Editing a minibinder against a NO VEIN C-terminal domain-containing protein

The target is a Protein NO VEIN C-terminal domain-containing protein from Burkholderiales, possibly a single domain of it: MNKLSRWAVEAAMDEFVRVGREAFLQKYHFGPAREFFVIHPSTGLPCDSKAVVGAAYGLQFTEHGPLRPQDFSGGQATVVKVLKGLGFELSDAETTNASNKERAWTRHENELIVADYLEMLLKELAGQKYNKADRARALMPLLNDRSKGSIEFKRANISAVMIELGFPSLQGYKPRANFQRDGLVNVVAEQVEHLPMLDKAAELAVDRPADVPESVAYQGVRSEPPRREHRADEPRPTYVRRGIKRDYFEREARNRSLGSAGERFIVQYEQWRLAQLGVGQLADRVEHVAATKGDGLGYDVLSFETDGRERFIEVKTTAHDAATPFFVSVNEVEFARERAEQFRLCRLYHFRTAPKFFELSGAIEQHCHLDPSTFKASF

The starting design is a 64-residue minibinder: MKKFPFPLSGKPFTMTIFEIVKMPKFQKFLKKGYSPFWALILVQLSQEYPEEEAEKILEEYKKL

The predicted pose of the binder on its target:
Amino acid sequence: MNKLSRWAVEAAMDEFVRVGREAFLQKYHFGPAREFFVIHPSTGLPCDSKAVVGAAYGLQFTEHGPLRPQDFSGGQATVVKVLKGLGFELSDAETTNASNKERAWTRHENELIVADYLEMLLKELAGQKYNKADRARALMPLLNDRSKGSIEFKRANISAVMIELGFPSLQGYKPRANFQRDGLVNVVAEQVEHLPMLDKAAELAVDRPADVPESVAYQGVRSEPPRREHRADEPRPTYVRRGIKRDYFEREARNRSLGSAGERFIVQYEQWRLAQLGVGQLADRVEHVAATKGDGLGYDVLSFETDGRERFIEVKTTAHDAATPFFVSVNEVEFARERAEQFRLCRLYHFRTAPKFFELSGAIEQHCHLDPSTFKASF
Amino acid sequence: MKKFPFPLSGKPFTMTIFEIVKMPKFQKFLKKGYSPFWALILVQLSQEYPEEEAEKILEEYKKL
């Protein structure tokens, strides 16, 4: 291992990161390191020190080719000395395990967890069952022993990307946008672009007719609103350079069967609520205004407080998670401002499985970022 | 427009990611320098095509 150069070692570690540990060790014919690992500078991934040096030697001295395990006459101490002399950080197995939670996600890791995420999403959109915990455990050895908690957090990051692309996300992973965006966004975009069956499944799911669920325990249907992930004045990326941007949430919002079923569900809930509170006469007066008087009034359901004060309820229905974007008209925004004391926005979610909703009181912009979506242009 | 075979045609996958990653061909494609995503695709193509033909099909697909 005469004058091995830093560039050759870096190139070998870049290959290790790109192809993964098992493939790298197999290509260069090394067993797993037991004692010392060299740390990839930009990702923090621990790489098997002898395999990296052997591969690096072949990159620098192409006439000789890579060193084999039997070509190391000085043993492990010589490898460690060479790598430290080049300025690389080394770690033993115990220290490596303690630092794993802080290392950056490699492209290799991102591709595997995204592929699993999209496979789960395909099953979910098709109404098929799967086990999130079992799949997380199966992923761990493929992800260099990342923890279950790390995997679940990354799934939440993937959900944030899916929502930004206008695509349905897995239920149960609240979107979390604080991550290394360029690497993950590119992986998700590439896989979605090349998995057209996912678009077919999403299309069928958002276009399906709906009806009011026949059996619902109204106790516990009400939930808390999602917390905002970003500061209100911080810009969010609304543009993806690739042609993979979708409109499935807007398409769902235009599903009149789903919207009407959601409104009828809220009518039934409000009748139940008022009856439970001992004001059955008010329960009898709950009105599906969108059905009886039309949808131009700025709200869908007339209900009441227990003292008889009117509640003007706008219903926004989705089959997806609570954080799913929804669409409001200028008329609804203006009505909510004018009648803020009595206006309620009900965000009804998981509608096709186990309906839940949260309620927002007052002007809509007090709770939500309002991004322009579609303009009607006229002369 | 060129027509491509399963899985590039948009039909559902017949194998799970966990079934594919256990196959020796998956590691073989990673060793050749394919990323995990493209290795998953190549394993599925290799169920119906010889390995070299599967690689040529993928190369044509990626040019689009």

The site is almost entirely helical and draws on four stretches of the target: Arg18 to Lys27, His108 to Glu119, Arg135 to Leu142, and Glu190 to Met197. It mixes charged and polar side chains with hydrophobic ones such as Leu112, Leu139, Leu142 and Leu195. Nothing here has been measured; the structures and all effects on binding are model predictions.

In the starting complex, the binder's first helix sets Ile17, Phe18 and Val21 against the middle two stretches. Its second helix meets the first stretch through Gln27, Leu30 and Lys31. Its third helix opens with Pro36, Phe37 and Trp38, which bridge from target His108 and Glu111 to His194. Binder Phe13, in a loop, rests on target Leu195 and Met197. Every edit below is to the binder, and each variant is compared with the baseline, the best design up to that point.

Leu30Val/Pro36Asn is far inferior to the starting baseline by the score. In the second helix, Leu30 packs against target Ala23, whereas the shorter valine meets Val19. At the head of the third helix, Pro36 lies against target His108, Glu111 and Leu112. Asparagine hydrogen-bonds to His108 and, through its backbone, to Glu111, but gives up Leu112. Binder Ser35 and Phe37 both lose their hydrogen bonds to Glu111, and Lys31 leaves target Gln26, although Gln27 picks up Ala23. The new polar contacts may not repay the disturbance around Glu111, but either edit could be responsible.

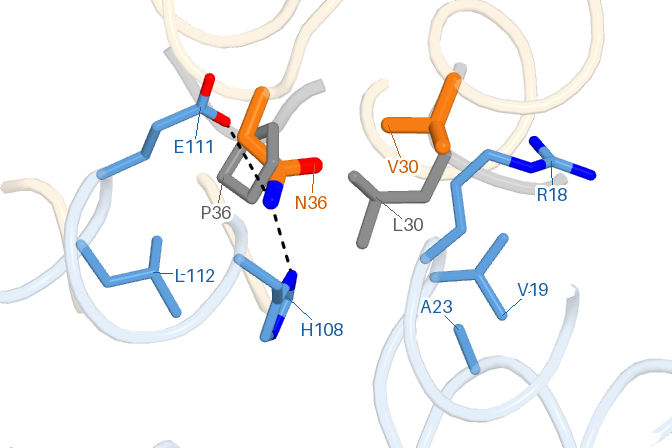
Pro36Asn and Leu30Val with target Val19, Ala23, His108, Glu111 and Leu112, with old side chains in gray, new ones in orange and target residues in blue. In every panel, a dashed line is a polar contact in that particular model; the text follows the consensus of the predictions, so the two can differ.

Phe18Trp/Tyr61Leu also scores as far inferior, and the model cannot place it on the target with confidence. Binder Phe18 normally lies among target Asp116, Arg135, Ala138, Leu139 and Leu142, while Tyr61, in the fourth helix, packs on target His194. Tryptophan may be too large for the first spot, or leucine a poor substitute for a flat ring against histidine. The pair does not separate these possibilities.

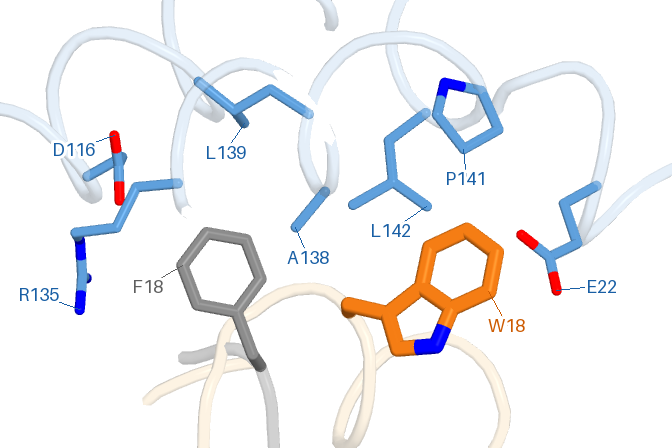
Phe18Trp with target Asp116, Arg135, Ala138, Leu139 and Leu142.

Met15Leu/Thr16Ser is superior by the score and becomes the baseline. Both positions are in the loop leading into the first helix. Neither methionine nor leucine at 15 holds a steady target contact, and both threonine and serine at 16 only graze target Glu119. The contacts do not explain the gain. One or both edits might help the loop position the helix that follows.

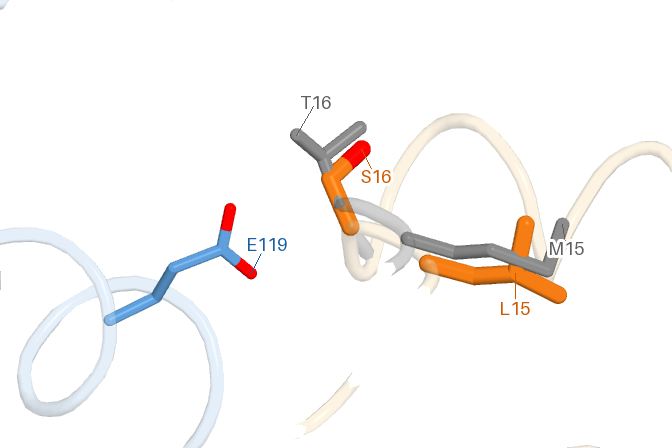
Thr16Ser and Met15Leu with target Glu119.

With Phe26Leu/Tyr61Phe, the score marks the design as far inferior, and no reliable binding pose emerges. Binder Phe26, in the second helix, only brushes target Leu112, so shrinking it may matter more to the binder's own packing. In the current baseline, Tyr61 both packs against and hydrogen-bonds to target His194, and phenylalanine lacks the hydroxyl for such a bond. Both replacements of Tyr61 accompany large setbacks, which suggests it matters, but neither is tested alone.

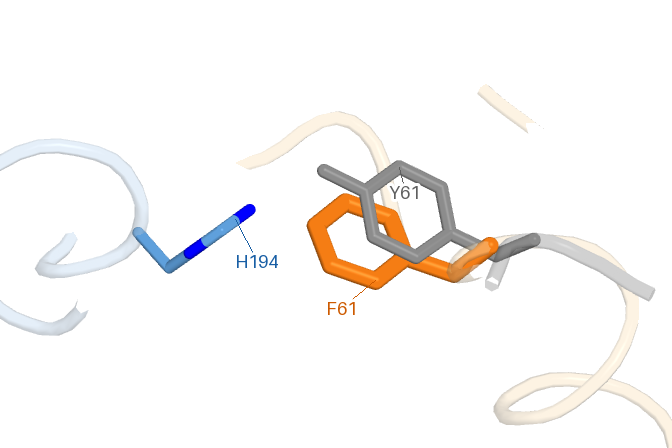
Tyr61Phe with target His194, the variant laid onto the earlier design's pose.

Phe6His/Leu30Phe comes out far inferior by the score. Histidine gives loop position 6 a contact with target Pro196, where phenylalanine had no steady partner. Phe30 meets target Val19 in place of Ala23. Elsewhere, binder Ile17 loses target Leu112, Gln27 loses its hydrogen bond to the Ala23 backbone, and Lys31 no longer packs on Gln26. Both the smaller valine and the larger phenylalanine at 30 thus come with a switch to Val19 and lost packing on Gln26. Leucine may have the shape that seats this helix, though each variant carries a second edit.

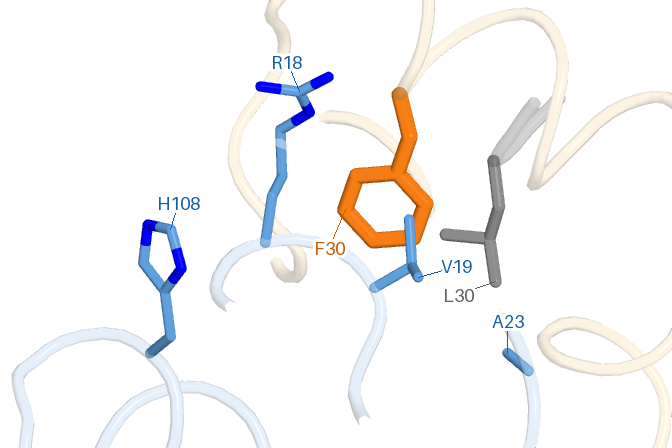
Leu30Phe with target Arg18, Val19, Ala23 and His108.

The score finds Lys3Glu superior, and it joins the baseline. This loop position near the N-terminus has no steady target contact with either side chain, yet binder Lys31 gains a hydrogen bond to target Gln26. The benefit belongs to this single edit but appears indirect. Reversing a charge on a lysine-rich binder might alter its overall electrostatics or how its tail settles.

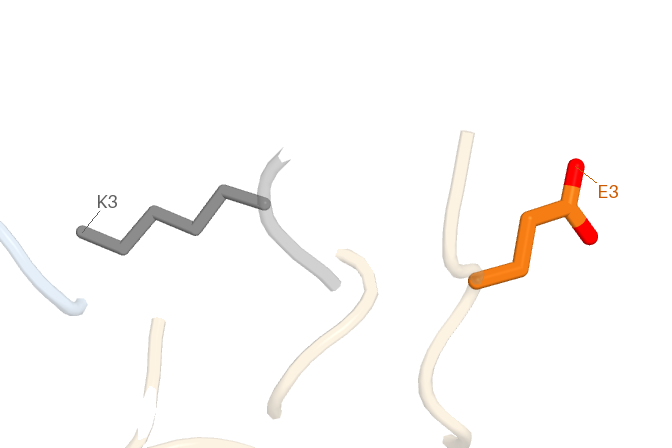
Lys3Glu, with the old binder laid onto the new pose and no target residue close enough to draw.

Ile17Leu/Met23Glu is inferior by the score and is dropped. Binder Ile17 packs on target Leu112, Ala115 and Asp116, with a backbone hydrogen bond to Glu119. Leucine keeps all of this except Leu112. The two isomers branch at different carbons, and isoleucine's branch near the backbone may fill this spot better. Loop position 23 has no steady target contact before or after, but its new charge could also contribute.

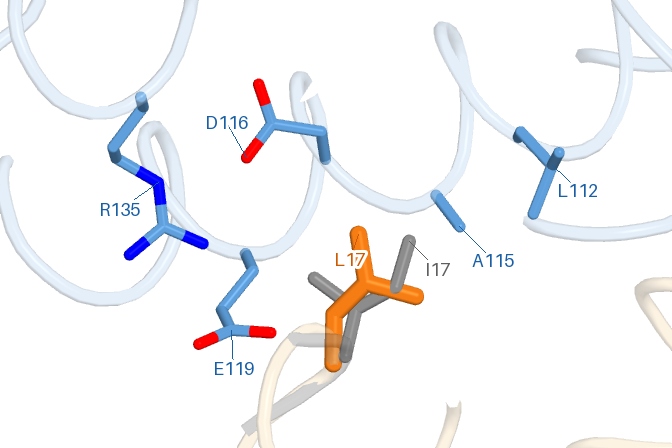
Ile17Leu with target Leu112, Ala115, Asp116, Glu119 and Arg135.

Phe4Tyr/Ile20Ala scores about level with the baseline and is not kept. Neither loop position 4 nor position 20 in the first helix steadily touches the target, before or after. Binder Ile17 adds packing against target Glu119, with no evident benefit.

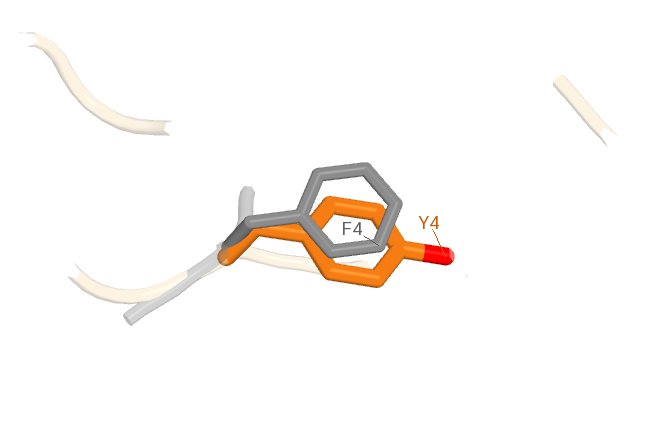
Phe4Tyr, with no target residue near enough to draw.

For Phe6Ala, the score is essentially unchanged, and the baseline stands. Neither side chain has a steady target contact, and the ring appears dispensable. That tolerance points toward Leu30Phe as the trouble in Phe6His/Leu30Phe, although histidine could do harm that alanine does not.

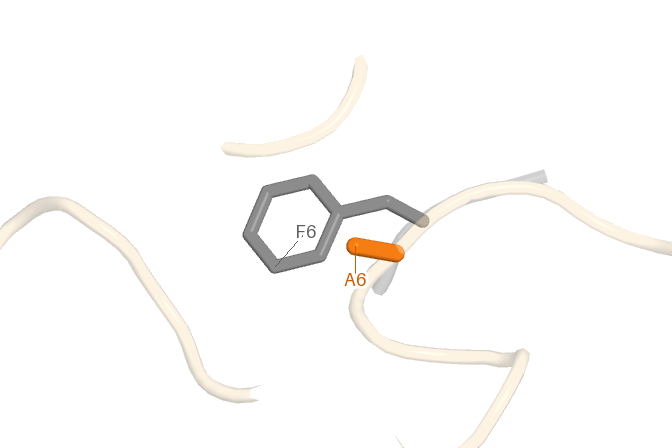
Phe6Ala, with no target residue within drawing range.

Val21Ile/Pro36Arg proves far inferior by the score, and its placement on the target is uncertain. Binder Val21 had rested on target Leu142, and isoleucine adds a carbon there. Arginine swaps the compact ring of Pro36 for a long, charged chain. Target Glu111 might seem a natural partner for it, but proline suits the first turn of a helix and also packs on His108 and Leu112. Losing those properties could explain the setbacks with both asparagine and arginine, though neither edit is isolated.

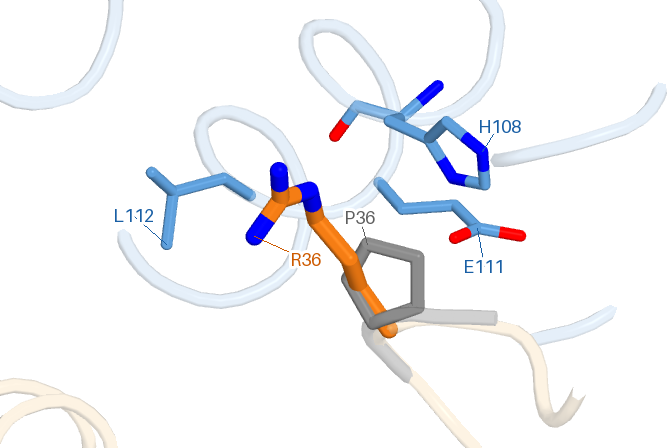
Pro36Arg with target His108, Glu111 and Leu112.

By the score, Val21Tyr/Phe37Tyr is far inferior, again without a dependable pose. Tyrosine is much bulkier than the valine that meets target Leu142. Binder Phe37 packs on target Gln191, His194 and Leu195 while its backbone bonds to Glu111, and an added hydroxyl would need room and a polar partner. Crowding at either position is plausible.

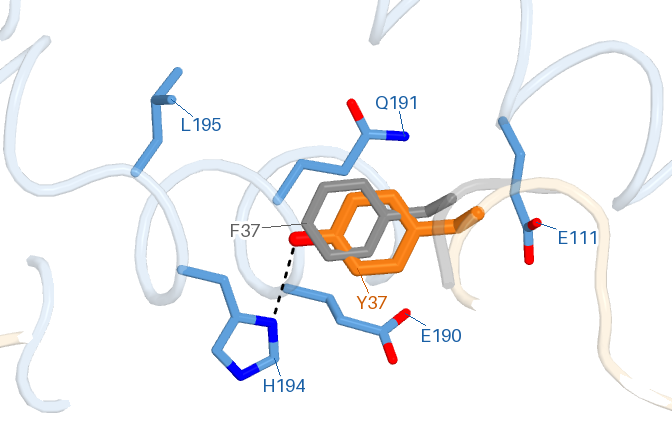
Phe37Tyr with target Glu111, Gln191, His194 and Leu195.

Ser16Trp is far inferior by the score, even as a lone edit. Like serine, tryptophan makes only glancing contact with target Glu119, so the contacts offer no explanation. Serine and threonine can both cap the start of a helix with their hydroxyl. Tryptophan cannot, which may unsettle the helix carrying binder Ile17 and Phe18.

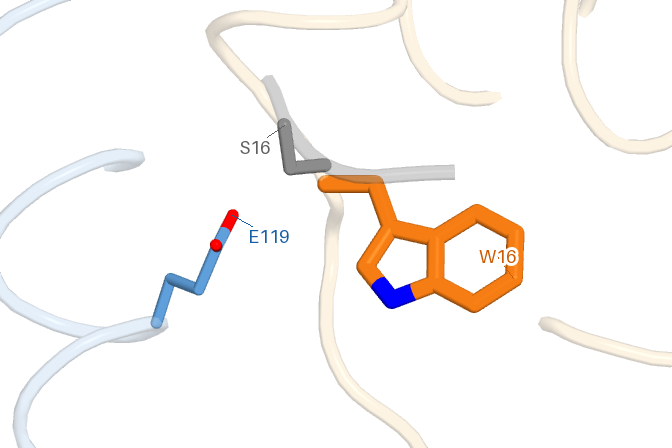
Ser16Trp with target Glu119.

Leu8Trp/Lys31Met is superior by the score and is carried forward. Binder Leu8 had no steady target contact, whereas tryptophan reaches from the loop to hydrogen-bond with the backbone of target His194. Met31 gives up lysine's hydrogen bond to target Gln26, keeps the packing on Gln26 and Lys27, and adds Ala23. An uncharged chain may sit more comfortably beside the target's positive Lys27. Either edit, or both, could supply the gain.

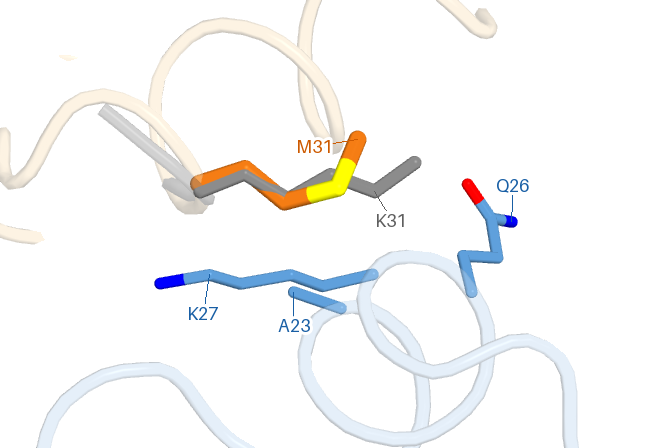
Lys31Met with target Ala23, Gln26 and Lys27.

This variant is the best overall. It carries Lys3Glu/Leu8Trp/Met15Leu/Thr16Ser/Lys31Met, is far superior to the start by the score, and has a confidently predicted interface.

Its sequence is: MKEFPFPWSGKPFTLSIFEIVKMPKFQKFLMKGYSPFWALILVQLSQEYPEEEAEKILEEYKKL

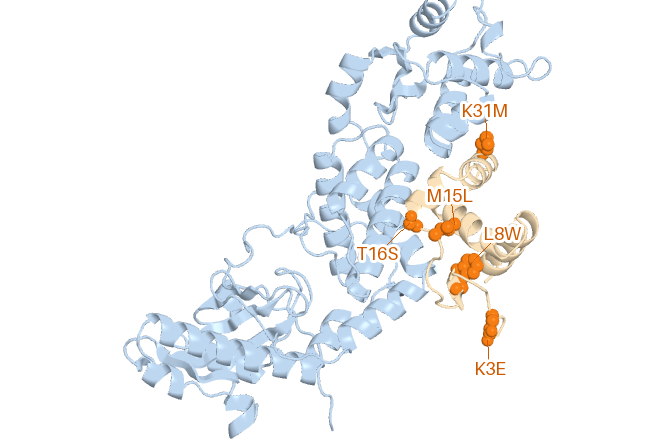
The whole final complex, with the target in pale blue, the binder in pale orange and side chains that differ from the start as orange spheres.

For this target, the predictions favor preserving a closely fitted, largely hydrophobic interface. On the binder's first helix, that means isoleucine at 17 against target Leu112 and Ala115, phenylalanine at 18 beside Leu139 and Leu142, and a small valine at 21. On the second, Leu30 and Met31 cover target Ala23, whose backbone also bonds to binder Gln27. Binder Pro36 packs against target His108 and Leu112, while Ser35 and the Phe37 backbone hydrogen-bond to Glu111. Around target His194 and Leu195, the predictions favor aromatics: Phe13 and Phe37 for packing, and Trp8, Trp38 and Tyr61 for hydrogen bonds as well.

Away from the main contacts, they favor glutamate at binder position 3, leucine at 15 and a small, polar residue at 16. The clearest thing to avoid is tryptophan at 16. Enlarging 18, 21 or 37, resizing 30, shrinking 26, and replacing Ile17, Pro36 or Tyr61 also look unfavorable, although that evidence comes entirely from paired edits.